Biochemist: A phenylalanine on a helix stands out among the charged and polar residues of this site. The target is a MurR/RpiR family transcriptional regulator from Mesorhizobium, and the binder is a nanobody, numbered sequentially along its chain.

The target sequence is MKSLGLKDKPKSLHEIKTAIAKREVRLSPALEKVARQALERPEIVAFESAAEIANRCSVSTTALTRLARCFGFSTFREMKKVFQDNLRSGSARFATQAPKIVRSVQPG

The starting nanobody is QVQLVESGGGLVQAGGTLKLSCAASGSISGIETMAWYRQAPGKQRELVASILSSGITRYADSVKGRFTISKDNAENTLYLRMNSLKPEDTAVYYCKAIKPIGDDEADYWGQGTQVTVSS

The predicted pose of the binder on its target:
């Protein structure tokens, strides 16, 4: 874990990729593989539960928590929010464009 | 605990429309993701559509452009509007919710509603 104060956990998938590439975090080869699988298919991380993600990656949910802590997150759920936010910046929220419709309910 | 109850299934001719509902009750505060899955006879359960609390949606390729997922937060009800139905859409449709519990997440499932599309 990095010292603080001033260093923030990653705010984007790009920052996560950069931290790995610049060796700003130490990942075992197994955790690096899990991180790269997650970055390859970020929508699965954004939409599925930790148990489902762990099963897809053939790891335990504890391994997902350890991965998150390597980046300075307290929990895997915190890391998951970065993946969810990535979808907001460039993806399927525009799915409401094509089937945009008469519904009056705003998502929360 | 979260309870999910689906409704709105039935028999419809190909090309038709159905709207499924899933009423969520119980400890529903904090649900982050809701989804529709389906399972046809002899096949594995598959994702149809999902929606995050932020409103971002995802659809299976087989239903894009025909199905719309939405949520009424005031009524805690998830919907699936299904247009241009095809016989291959015949399945039991299940509602799913994902809720954080401490540092973990819990999956909740409804009991399903049958959709049958005749040719």
């Amino acid at each position: 874990m990095k010292s603080l104060g001033l260093k923030d956990k990653p705010k984007s998938l790009h920052e996560i990729k950069t931290a790995i590439a610049k060796r700003e975090v130490r990942l075992s080869p197994a955790l690096e593989k899990v991180a790269r699988q997650a970055l390859e298919r970020p929508e699965i991380v954004a939409f599925e539960s930790a148990a489902e993600i762990a099963n897809r990656c053939s790891v335990s949910t504890t391994a997902l928590t350890r991965l998150a802590r390597c980046f300075g997150f307290s929990t895997f759920r915190e890391m998951k929010k970065v993946f969810q936010d990535n979808l907001r910046s460039g993806s399927a929220r525009f799915a409401t464009q094509a089937p945009k419709i008469v519904r009056s309910v705003q998502p929360g | 605990q979260v309870q999910l109850v689906e409704s709105g299934g039935g028999l419809v001719q190909a090309g038709g429309t159905l709207k499924l509902s899933c009423a969520a009750s119980g400890s529903i505060s904090g649900i982050e993701t809701m989804a529709w899955y389906r399972q046809a006879p002899g096949k594995q359960r598959e994702l149809v559509a999902s929606i995050l609390s932020s409103g971002i949606t995802r659809y299976a390729d087989s239903v894009k452009g025909r199905f719309t997922i939405s949520k009424d937060n005031a009524e805690n009800t998830l919907y699936l509007r299904m247009n241009s139905l095809k016989p291959e859409d015949t399945a039991v449709y299940y509602c799913k919710a994902i809720k954080p519990i401490g540092d973990d997440e819990a999956d909740y499932w409804g009991q399903g509603t049958q959709v049958t599309v005749s040719s």

Structural biologist: Every structure and outcome here is a computed prediction, untested by experiment. Each candidate is compared with the template, meaning the best design so far.

Biochemist: What happens with tyrosine in place of Asp104, in the binder's CDR3?

Structural biologist: Predicted binding is about the same, so the template stays. The aspartate only grazes the target's Arg77, and in a shifted pose the tyrosine finds no steady partner. There seems to be little contact to lose.

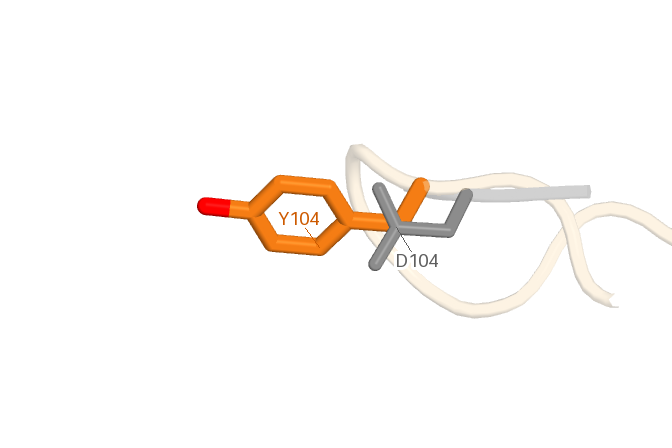
Tyrosine (orange) in place of binder Asp104 (gray), with no target residue, otherwise blue, near enough to draw. Dashes in these pictures mark polar contacts in a single prediction; the text follows the consensus of the predictions, so the two can differ.

Biochemist: And isoleucine in place of Ser53, in CDR2?

Structural biologist: Again the candidate is predicted to bind about as well, and the edit is not kept. Serine has no lasting contact, and isoleucine merely brushes the target's Gln106, probably burying too little surface to matter.

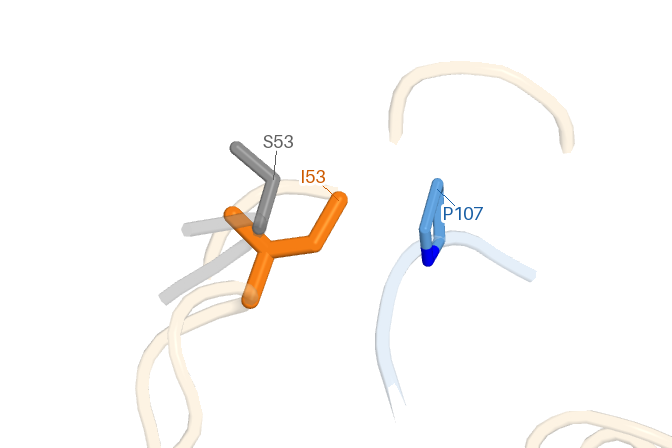
Isoleucine in place of binder Ser53, with target Pro107.

Biochemist: What about phenylalanine in place of Leu52, isoleucine in place of Pro100 and arginine in place of Asp103?

Structural biologist: That candidate is predicted to bind far worse. In the template, Leu52 of CDR2 rests on the target's phenylalanine, Phe47, while Pro100 and Asp103 of CDR3 lie against target Arg77 and Thr75. The candidate cannot be placed reliably, so there are no new contacts to read, and no single edit can be blamed.

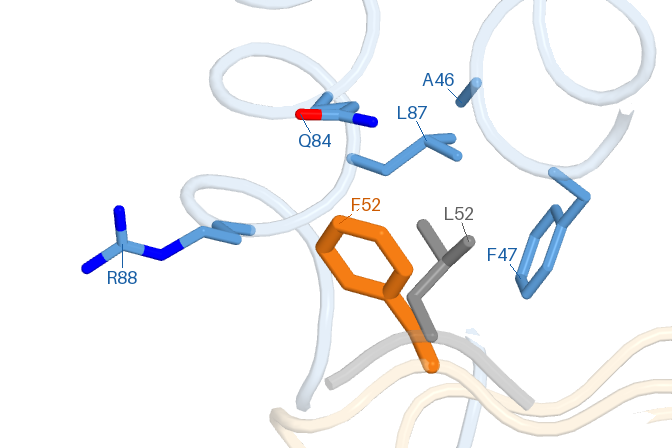
Phenylalanine in place of binder Leu52, with target Phe47, Gln84 and Leu87.

Biochemist: Suppose phenylalanine in place of Leu52 comes with arginine in place of Ile98.

Structural biologist: This pair is also predicted to weaken binding greatly. Ile98 in CDR3 normally sits against target Glu48 and Ser49, and Leu52 against Phe47, but now no dependable pose emerges. Both replacements are larger, so crowding is plausible, though neither is tested alone.

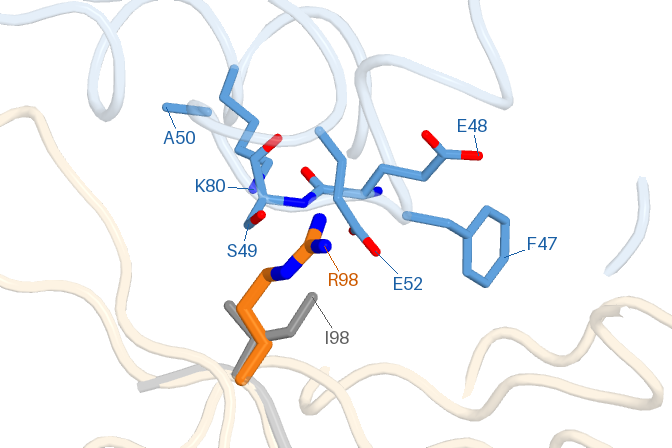
Arginine in place of binder Ile98, overlaid on the template's pose, with target Glu48, Ser49 and Lys80.

Biochemist: How about valine in place of Ile56, leucine in place of Arg58 and aspartate in place of Glu105?

Structural biologist: This candidate is predicted to bind better, and it becomes the template. In CDR2, Val56 keeps the contact with target Arg88 but gives up Leu87, and Leu58 covers target Glu43 and Phe47 as the arginine does. In CDR3, Asp105 retains the hydrogen bond to the target's Ala50 backbone and the salt bridge to Lys80, adding contact with Ser49 and a bridge to Arg77.

As the pose shifts, binder Glu32 also pairs with Lys80, and binder Asp104 gains a backbone hydrogen bond to Arg77. The shorter acid may fit this basic patch better, but the three edits share the credit.

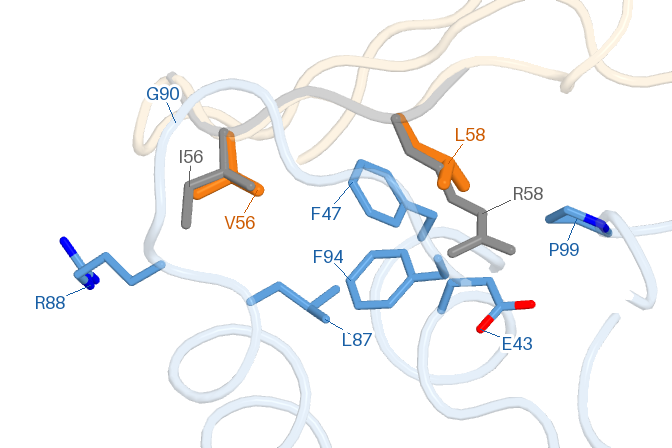
Leucine in place of binder Arg58 and valine in place of Ile56, with the earlier binder overlaid on the candidate's pose near target Glu43, Phe47, Leu87 and Arg88.

Biochemist: What does threonine in place of Ser50 do?

Structural biologist: It is predicted to weaken binding, so serine stays. Either residue at this CDR2 position touches target Phe47, but with threonine the pose moves, and binder Asp104 and Asp105 lose their bonds to target Arg77. There may be little room for an extra methyl group beside the ring.

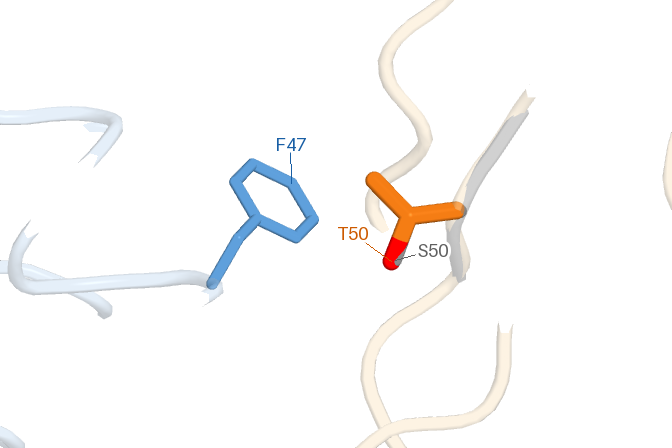
Threonine in place of binder Ser50, with the earlier binder overlaid on the candidate's pose beside target Phe47.

Biochemist: And phenylalanine in place of Tyr59, with proline in place of Asp104?

Structural biologist: The candidate is predicted to bind much more weakly. Tyr59 in CDR2 has no steady partner, and phenylalanine only skims target Ala98, Ile101 and Val102. Pro104 loses the backbone hydrogen bond to target Arg77 and makes just glancing contacts. In the altered pose, binder Asp103 leaves Thr75 and Asp105 leaves Arg77. Proline's restricted backbone may distort CDR3, though its effect is not isolated.

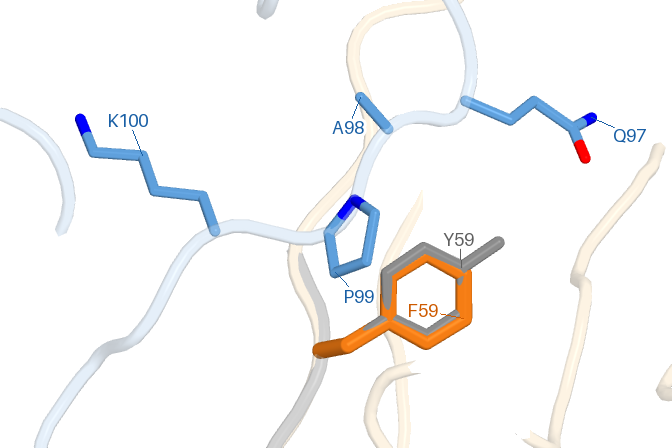
Phenylalanine in place of binder Tyr59, with the earlier binder overlaid on the candidate's pose near target Gln97 through Lys100.

Biochemist: What comes of tryptophan in place of Ser50 and glycine in place of Asp103?

Structural biologist: Together they are predicted to weaken binding sharply. Tryptophan reaches target Glu43 as well as Phe47, and the pose shifts. Glycine gives up target Thr75 and hardly reaches Arg77. Bulk at position 50 may be unwelcome, as threonine suggests, but a looser CDR3 could also contribute.

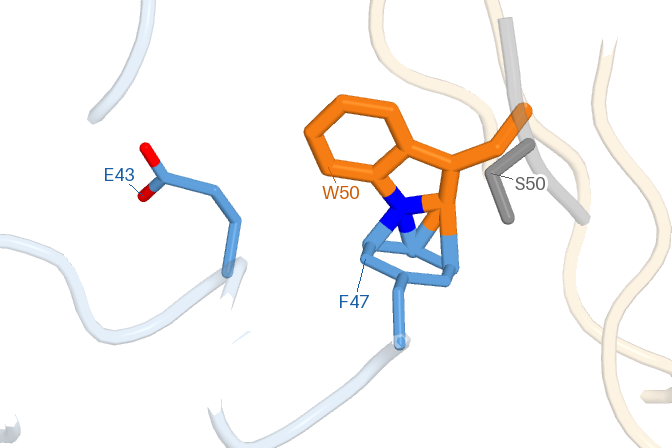
Tryptophan in place of binder Ser50, with target Glu43 and Phe47.

Biochemist: Take aspartate in place of Glu32, leucine in place of Thr33 and proline in place of Leu52.

Structural biologist: That combination is predicted to bind far worse. In the template's CDR1, Glu32 bridges to target Arg77 and Lys80, and Thr33 leans on Phe47. Binder Leu52 touches both Phe47 and Gln84. The candidate has no trustworthy pose, so I can only suggest causes: an acid with less reach, crowding at the ring, or a backbone strained by proline.

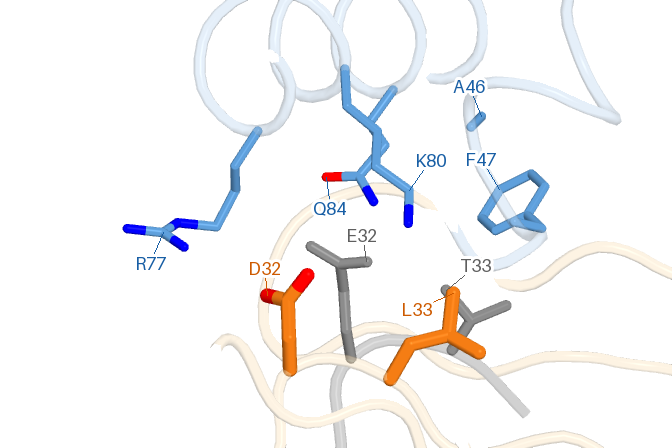
Aspartate in place of binder Glu32 and leucine in place of Thr33, with target Phe47, Arg77 and Lys80.

Biochemist: How does the binder fare with glycine in place of Pro100 and glutamate in place of Asp105?

Structural biologist: It is predicted to bind more weakly. Glycine loses proline's contact with target Arg77. Glutamate still holds target Ser49, Ala50 and Lys80, but has no bridge to Arg77. Binder Ile101 settles against Arg77 and Lys80 as the pose changes, while Glu32 loses its bridges to both and Asp103 leaves Thr75. The new packing apparently fails to cover those losses.

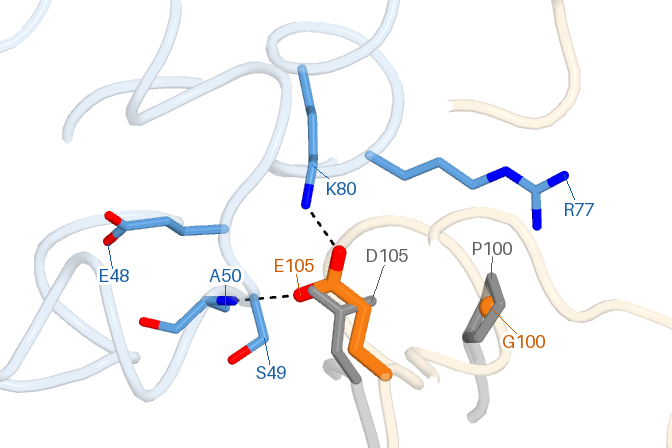
Glutamate in place of binder Asp105 and glycine in place of Pro100, with target Ser49, Ala50, Arg77 and Lys80.

Biochemist: What about asparagine in place of Glu32, serine in place of Val56 and asparagine in place of Ile98?

Structural biologist: These are predicted to weaken binding by a wide margin. Neutral Asn32 loses the salt bridges to target Arg77 and Lys80. Ser56 and Asn98 only graze target Arg88 and Ser49, where valine and isoleucine sit snugly. The shifted binder gains a backbone hydrogen bond from Gly102 to Arg77, but its Thr33 leaves Phe47 and its Asp105 loses contacts. Losing both charge and nonpolar packing is the likely cost.

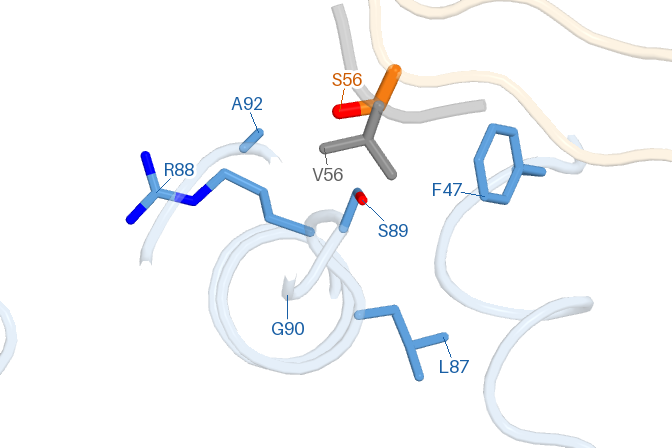
Serine in place of binder Val56, with target Phe47, Leu87 and Arg88.

Biochemist: And isoleucine in place of Lys96, with valine in place of Ile98?

Structural biologist: This candidate is predicted to bind much worse. Isoleucine cannot make lysine's salt bridge to target Glu52, and the smaller valine keeps Ser49 but loses Glu48. In the new pose, binder Tyr37 and Arg45 pick up Glu48 and Glu52, while Asp104 loses its bond to Arg77. Those framework contacts seem a poor substitute for the CDR3 ones.

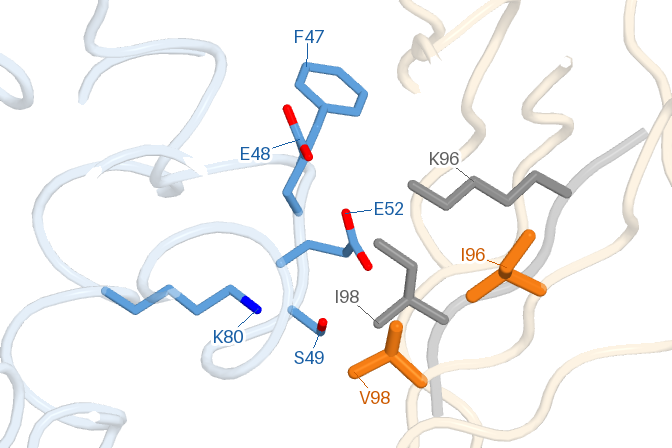
Valine in place of binder Ile98 and isoleucine in place of Lys96, with target Glu48, Ser49 and Glu52.

Biochemist: What follows from proline in place of Gly102 and glycine in place of Asp107?

Structural biologist: The nanobody is predicted to bind far more weakly. In the template's CDR3, Gly102 brushes target Arg77, and Asp107 hydrogen-bonds to Ser49, although it lies near the like charge of Glu52. Neither replacement holds a contact. The pose moves, and binder residues 103 to 105 lose their links to Thr75 and Arg77, which suggests a change in the loop's shape.

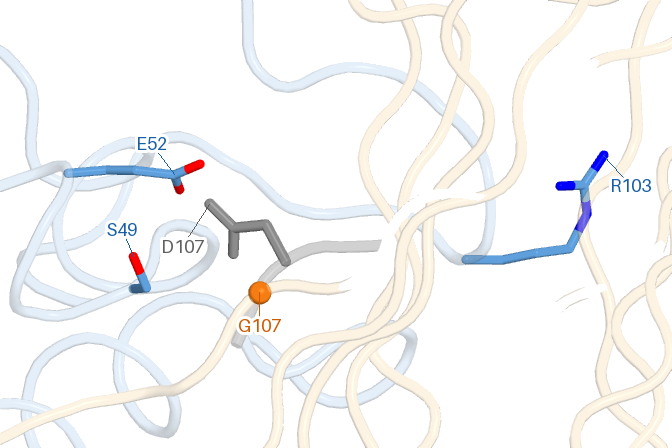
Glycine in place of binder Asp107, with target Ser49, Glu52 and Arg103.

Biochemist: What about isoleucine in place of Pro100 on its own?

Structural biologist: That edit is predicted to strengthen binding, and it joins the template. Like proline, isoleucine lies against target Arg77, and it may suit the nonpolar stem of that side chain better. The pose adjusts, bringing binder Asp107 against target Glu52. Binder Asp104 and Asp105 lose their bonds to Arg77, so those bonds look dispensable, and their loss alone may not explain the earlier setbacks.

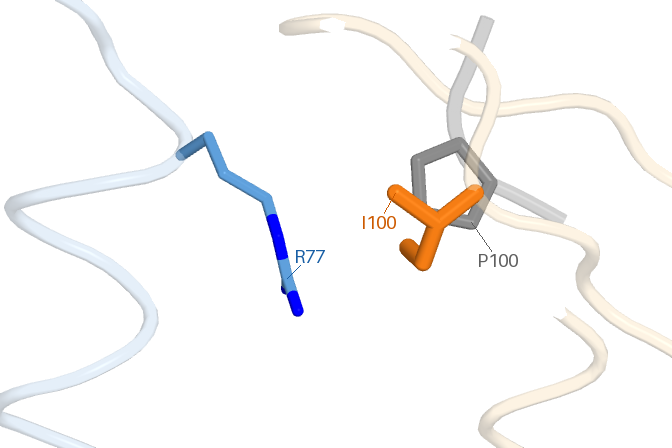
Isoleucine in place of binder Pro100, with target Arg77.

Biochemist: And glycine in place of Tyr59, with valine in place of Asp107?

Structural biologist: The candidate is predicted to bind more tightly, and both edits carry forward. Tyr59 just grazes target Thr96, whereas Gly59, in a shifted pose, hydrogen-bonds backbone to backbone with target Arg93 and Ala95, as neighbouring strands do. Val107 gives up the hydrogen bond to Ser49 and the packing on Glu52, but removes a negative charge beside that glutamate. Strand pairing, reduced repulsion or both could account for the gain.

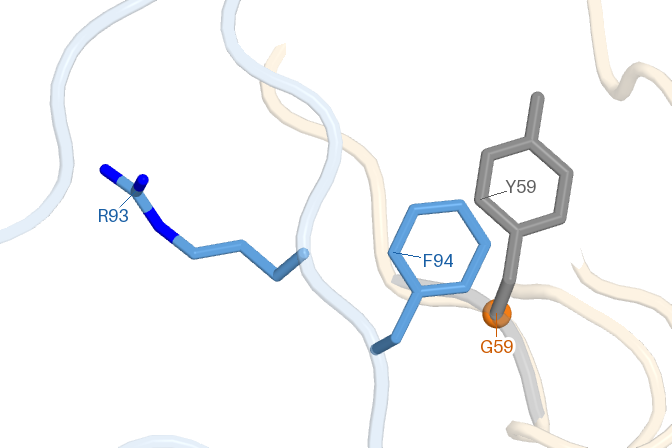
Glycine in place of binder Tyr59, with the earlier binder overlaid on the candidate's pose beside target Arg93 and Phe94.

Biochemist: How about isoleucine in place of Glu32, tryptophan in place of Ser50 and tyrosine in place of Leu52?

Structural biologist: They are predicted to weaken binding greatly, so the template stands. There, Glu32 bridges to target Arg77 and hydrogen-bonds to Gln84, while Ser50 and Leu52 flank Phe47. The candidate finds no convincing pose. Removing the acid and crowding the ring with aromatics are both plausible causes.

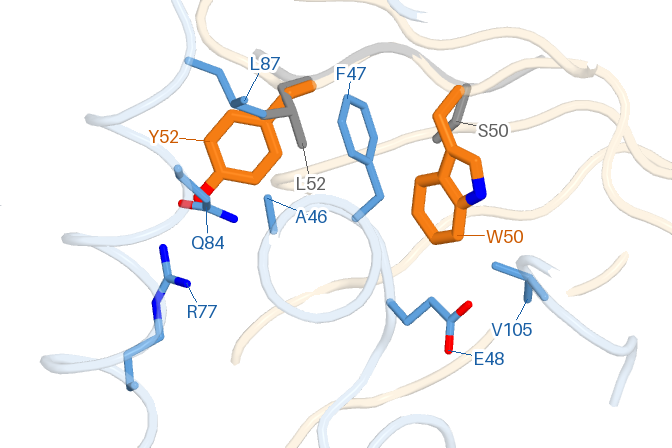
Tyrosine in place of binder Leu52 and tryptophan in place of Ser50, overlaid on the template's pose, with target Phe47, Arg77 and Gln84.

Biochemist: Which design comes out best overall?

Structural biologist: The one carrying Val56, Leu58, Gly59, Ile100, Asp105 and Val107. It is predicted to bind far better than the starting nanobody, and its interface is modelled with confidence.

Its sequence is QVQLVESGGGLVQAGGTLKLSCAASGSISGIETMAWYRQAPGKQRELVASILSSGVTLGADSVKGRFTISKDNAENTLYLRMNSLKPEDTAVYYCKAIKIIGDDDAVYWGQGTQVTVSS

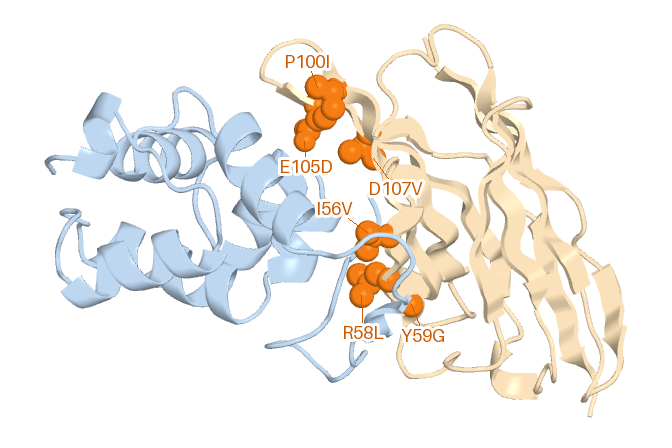
The whole final complex, with the target pale blue, the binder pale orange and the side chains that differ from the start as orange spheres.

Biochemist: So what does this target want from a binder?

Structural biologist: The predictions favor small or aliphatic side chains around target Phe47, supplied by binder Thr33, Ser50, Leu52 and Leu58, with Val56 nearby on target Arg88. They also favor complementary charges: binder Glu32 and Asp105 facing target Arg77 and Lys80, and binder Lys96 facing target Glu52. Nonpolar packing supports these, with binder Ile98 on target Glu48 and Ser49 and Ile100 on Arg77, while Asp103 rests on Thr75. Glycine at binder position 59 and valine at 107 are favored as a pair, in a pose where the backbones of binder Gly59 and Asp61 join the target's strand from Arg93 to Ala95.

The predictions disfavor extra bulk at binder positions 50 and 52, loss of charge at 32 or 96, and proline at 52, 102 or 104. Most of those warnings come from combined edits, so they are tentative for any one residue: Ile100 appears in a candidate predicted to bind far worse, yet alone on a later template it is predicted to strengthen binding.